User: The target is a PDZ domain of human Na(+)/H(+) exchange regulatory cofactor NHE-RF3: LCRLAKGENGYGFHLNAIRGLPGSFIKEVQKGGPADLAGLEDEDVIIEVNGVNVLDEPYEKVVDRIQSSGKNVTLLVCGKK

The starting binder is an antibody Fv: VH: QVQLVQSGGGLVKPGGSLRLSCAASGFTFSDYAMSWIRQAPGKGLEWVSDISNDGSFTEYADFVKGRLTISRDNVKNSMYLHMNSLRVEDTAVYYCARGLIALEVWGQGTLVTVSA VL: EIVMTQSPGTLSLSPGETATLSCRASQMLSKAFFAWYQQRRGQAPRLLIYGASIRATDTPDRFRGSGSGTDFILTISRLEPEDFAVYYCQYASSSSRTFGQGTKLEIK

Where does it sit?

Reply: Mostly on target loops and strands. HC and LC mark the binder's heavy and light chains, numbered sequentially rather than by an antibody scheme. HC Leu100 and Ile101 in CDR-H3 cover target Leu21 and Pro22, while that loop's backbone hydrogen-bonds to target Asp56. The LC covers a hydrophobic patch including target Val45, Ile47 and Cys78, and HC Asp31 forms a salt bridge with target Lys61. All structures and outcomes here come from prediction, not from measurement.

User: What comes of HC glycine 99 to asparagine with LC tyrosine 50 to arginine?

Reply: The pair ranks far worse than the start, which remains the baseline. HC Gly99 grazes target Asp56, while LC Tyr50, a framework residue, rests on target Ile47 and Asn53 and hydrogen-bonds to Glu48. The variant cannot be placed reliably, so contacts cannot explain the drop.

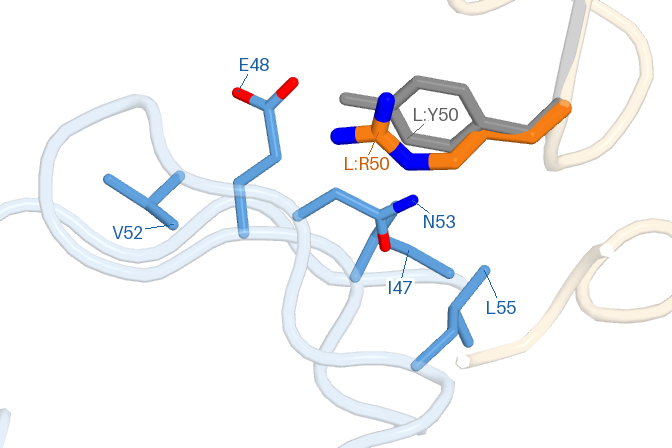
LC tyrosine 50 (gray) to arginine (orange), overlaid on the earlier pose, with target Ile47, Glu48 and Asn53 in blue. The close-ups each come from a single predicted structure, whose polar contacts are dashed; the discussion ignores those that don't recur across predictions.

User: And HC asparagine 53 to histidine with LC serine 30 to glutamine?

Reply: This step is predicted to bind better, and both edits enter the baseline. In CDR-H2, HC His53 lies against target Pro58, which asparagine only brushed. LC Gln30 just reaches target Val45 and Cys78 through Lys80, where serine had no lasting contact, and LC Ala32 gains target Ile47. The larger side chains may fill out the rim, though neither can be credited alone.

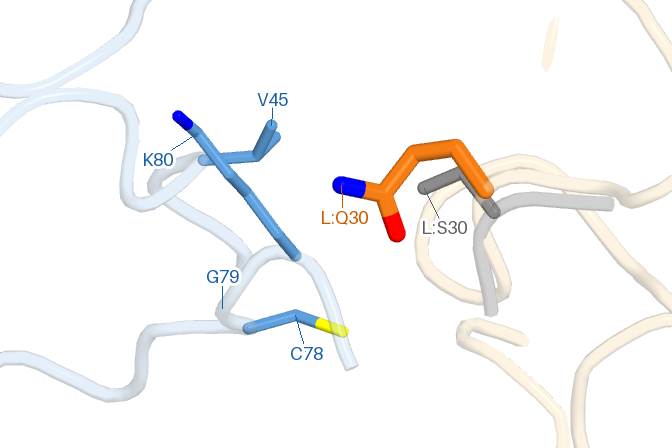
LC serine 30 to glutamine, beside target Val45, Cys78, Gly79 and Lys80.

User: What about LC phenylalanine 33 to serine?

Reply: It scores below the baseline. The CDR-L1 ring nestles against target Ile18, Leu21 and Val45, whereas serine holds none of them. HC Phe57 picks up target Gly20, apparently too little to replace that hydrophobic cover.

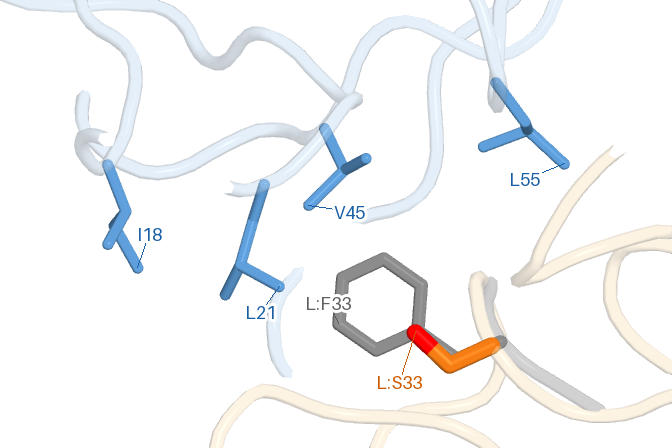
LC phenylalanine 33 to serine, with target Ile18, Leu21 and Val45.

User: HC glutamate 104 to lysine, plus LC tyrosine 50 to lysine?

Reply: The calculation disfavors them. HC Lys104 loses glutamate's hydrogen bond to target Asn53. LC Lys50 keeps tyrosine's packing partners, forms a salt bridge with target Glu48 and hydrogen-bonds to Asn53. Elsewhere, HC Phe57 gains target Arg19 and Gly20, but LC Ala32 loses target Ile47, and LC Phe33 loses target Ile18 and Leu21. The lost packing may outweigh the new charge pair.

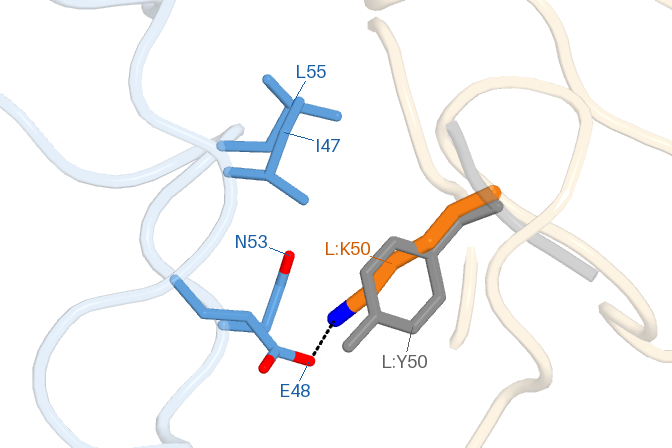
LC tyrosine 50 to lysine, with target Ile47, Glu48 and Asn53.

User: How about HC glycine 99 to aspartate with HC isoleucine 101 to valine?

Reply: These score far below the baseline. HC Ile101 normally sits among target Leu21, Pro22 and Leu55, but the variant yields no trustworthy pose. Valine might fill that space less well, and aspartate might repel target Asp56; both are guesses.

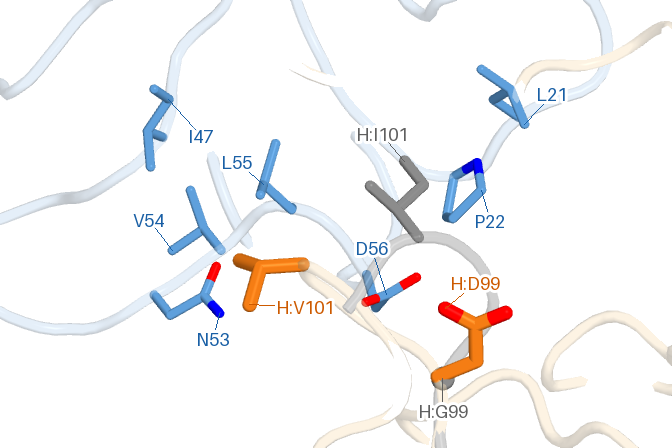
HC glycine 99 to aspartate and isoleucine 101 to valine, overlaid on the earlier pose near target Leu21, Pro22, Leu55 and Asp56.

User: HC isoleucine 101 to phenylalanine with LC phenylalanine 33 to glycine?

Reply: Binding is predicted to be much worse. HC Phe101 keeps the backbone bond to target Asp56 and leans on that residue, but gives up target Leu21. LC Gly33 loses the ring's contacts, the pose shifts, and LC Ala32 leaves target Ile47 and Cys78. Losing the LC ring probably contributes, as with serine, but the HC edit's share is unknown.

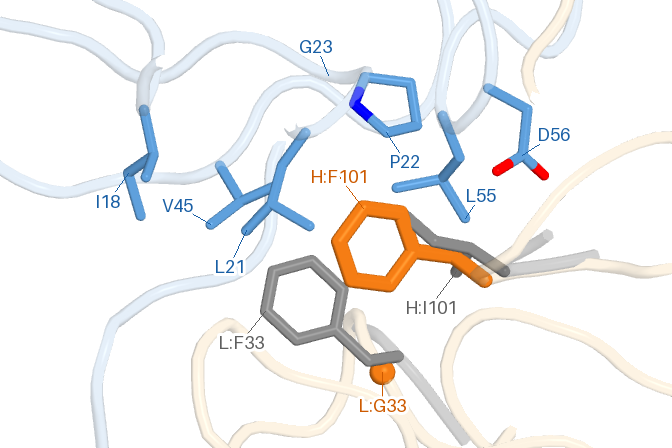
HC isoleucine 101 to phenylalanine and LC phenylalanine 33 to glycine, with target Ile18, Leu21, Val45 and Leu55.

User: What does LC alanine 32 to valine do?

Reply: It is expected to hurt. Both side chains touch target Val45, Ile47 and Cys78, so the contacts leave this unexplained. Perhaps branched valine crowds a space suited to a methyl group.

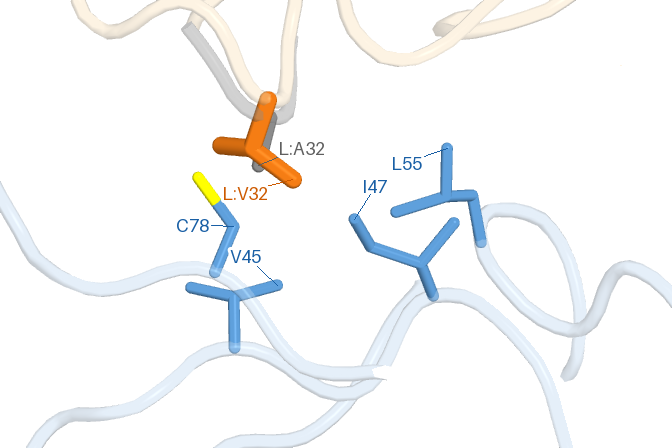
LC alanine 32 to valine, with target Val45, Ile47 and Cys78.

User: And HC aspartate 31 to glutamate with HC alanine 102 to isoleucine?

Reply: That step ranks worse. The salt bridge to target Lys61 and the backbone bond to target Asp56 both survive. However, HC Tyr32 loses target Asp56 and LC Phe33 loses target Ile18 and Leu21, while HC Phe57 gains target Arg19 and Gly20. Extra bulk from either edit may disturb the fit nearby.

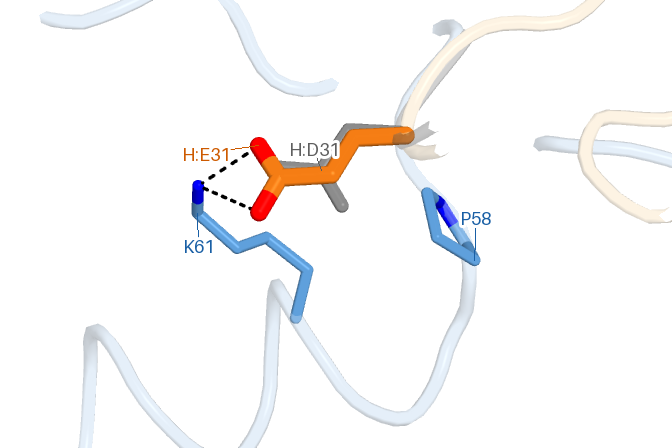
HC aspartate 31 to glutamate, with target Pro58 and Lys61.

User: HC tyrosine 32 to asparagine?

Reply: It scores about level with the baseline, which keeps tyrosine. The ring lies against target Asp56 and asparagine makes no consistent contact, suggesting that this packing adds little.

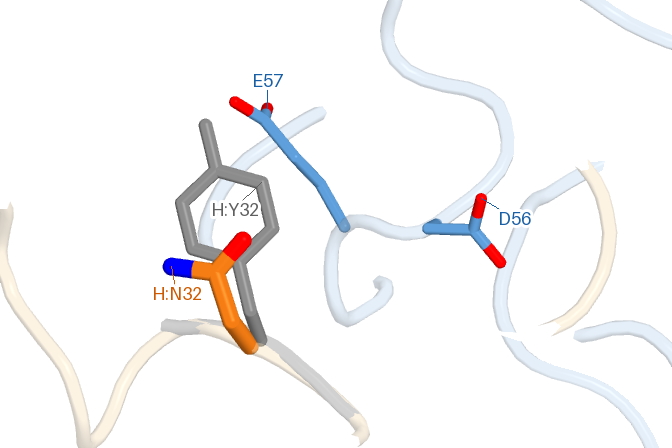
HC tyrosine 32 to asparagine, near target Asp56 and Glu57.

User: What about HC leucine 100 to glycine?

Reply: This edit is disfavored by the calculation. The backbone bond to target Asp56 persists, but the side-chain contacts with target Leu21 and Pro22 vanish, and HC Tyr32 slips off target Asp56. Leucine's hydrophobic cover seems to matter in its own right.

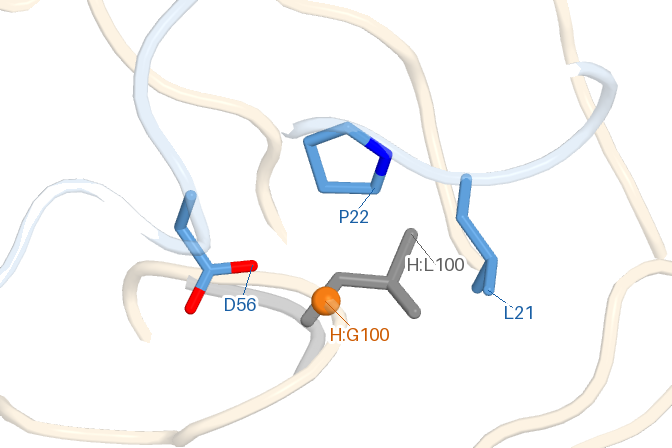
HC leucine 100 to glycine, with target Leu21, Pro22 and Asp56.

User: HC glycine 99 to asparagine, now with LC glutamine 30 to asparagine?

Reply: Together they rank far worse. Both original residues touch the target only lightly, and the variant has no dependable pose to inspect. Each replacement of HC Gly99 has ended this way, hinting that CDR-H3 needs glycine's small size or backbone freedom, though another edit is always present.

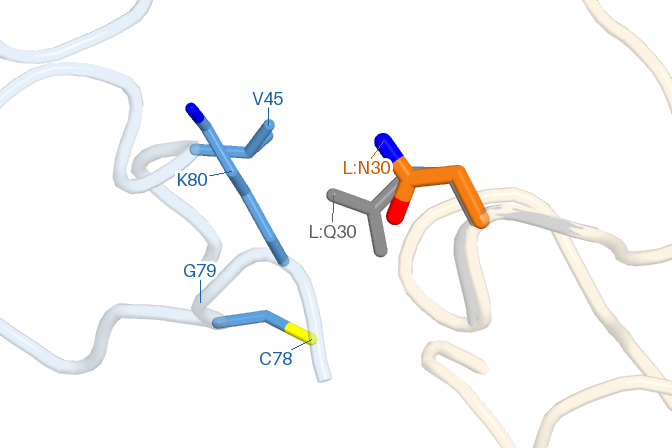
LC glutamine 30 to asparagine, overlaid on the earlier pose near target Val45, Cys78, Gly79 and Lys80.

User: How does HC alanine 102 to serine fare?

Reply: It scores above the baseline and is carried forward. Serine keeps alanine's backbone bond to target Asp56 and adds hydrogen bonds to target Asn53 and Asp56. A hydroxyl probably suits this polar spot because it finds partners while adding little bulk.

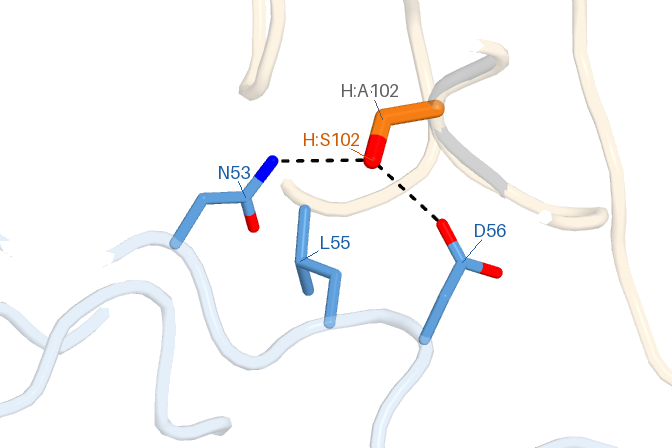
HC alanine 102 to serine, with target Asn53, Leu55 and Asp56.

User: And HC glutamate 104 to aspartate?

Reply: The ranking is essentially unchanged, so glutamate stays. The shorter acid loses both the hydrogen bond and the packing with target Asn53, which therefore look dispensable in this baseline.

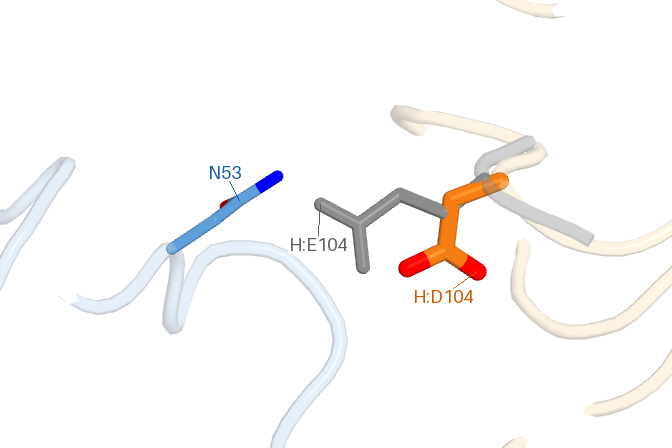
HC glutamate 104 to aspartate, near target Asn53.

User: HC aspartate 31 to tyrosine with LC arginine 97 to threonine?

Reply: They are expected to hurt greatly. HC Tyr31 touches target Lys61 but cannot form the salt bridge. In CDR-L3, LC Thr97 loses arginine's glancing contact with target Gly20 and Leu21. The missing charge pair is a plausible cause, but the arginine may matter too.

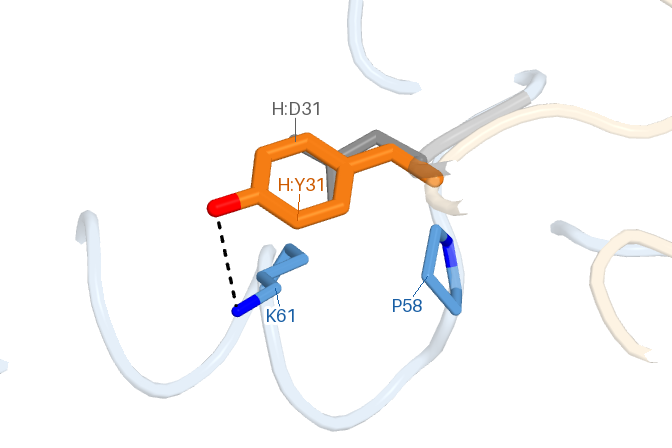
HC aspartate 31 to tyrosine, with target Pro58 and Lys61.

User: What about LC glutamine 30 to leucine with LC tyrosine 50 to phenylalanine?

Reply: The variant is predicted to bind worse. LC Leu30 trades glutamine's faint contacts for packing against target Lys80. LC Phe50 still meets target Ile47 and Asn53 but lacks the hydroxyl that bonds to Glu48. That loss may be responsible, although this step does not isolate it.

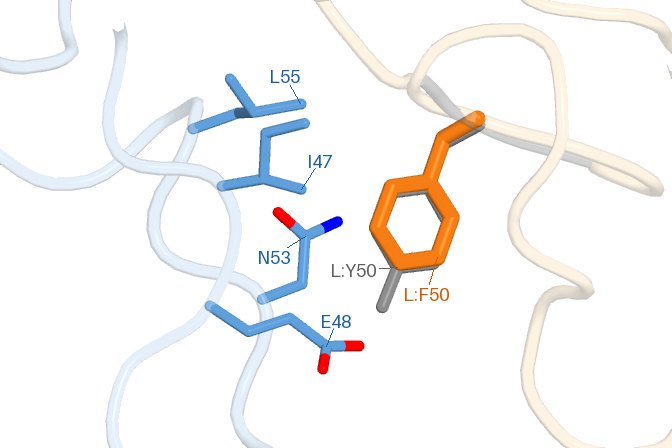
LC tyrosine 50 to phenylalanine, with target Ile47, Glu48 and Asn53.

User: Which design ranks best overall?

Reply: The one carrying HC asparagine 53 to histidine, HC alanine 102 to serine and LC serine 30 to glutamine. It ranks better than the start, with moderate confidence in its predicted interface.

Its sequence is: VH: QVQLVQSGGGLVKPGGSLRLSCAASGFTFSDYAMSWIRQAPGKGLEWVSDISHDGSFTEYADFVKGRLTISRDNVKNSMYLHMNSLRVEDTAVYYCARGLISLEVWGQGTLVTVSA VL: EIVMTQSPGTLSLSPGETATLSCRASQMLQKAFFAWYQQRRGQAPRLLIYGASIRATDTPDRFRGSGSGTDFILTISRLEPEDFAVYYCQYASSSSRTFGQGTKLEIK

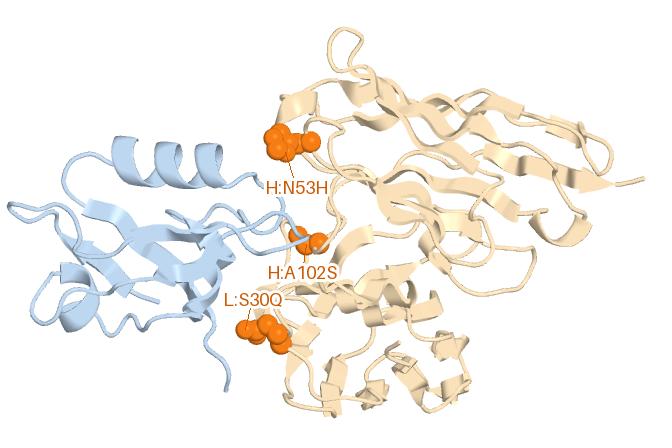
The final complex, with the target pale blue, the binder pale orange and the changed side chains as orange spheres.

User: So what does this target want from a binder?

Reply: The predictions favor closely fitted hydrophobic cover: HC Leu100 and Ile101 over target Leu21 and Pro22, the LC Phe33 ring against target Ile18, Leu21 and Val45, and a small LC Ala32 beside target Cys78. They also favor CDR-H3 backbone bonds to target Asp56, reinforced by a small hydroxyl side chain at HC 102.

Paired edits give less direct support to aspartate at HC 31 facing target Lys61, tyrosine at LC 50 facing target Glu48, and HC His53 with LC Gln30 at the rim. HC Tyr32 and Glu104 appear more tolerant. The calculations argue against stripping the hydrophobic side chains, enlarging LC Ala32 and, on paired evidence alone, replacing HC Gly99 or placing a positive charge at LC 50.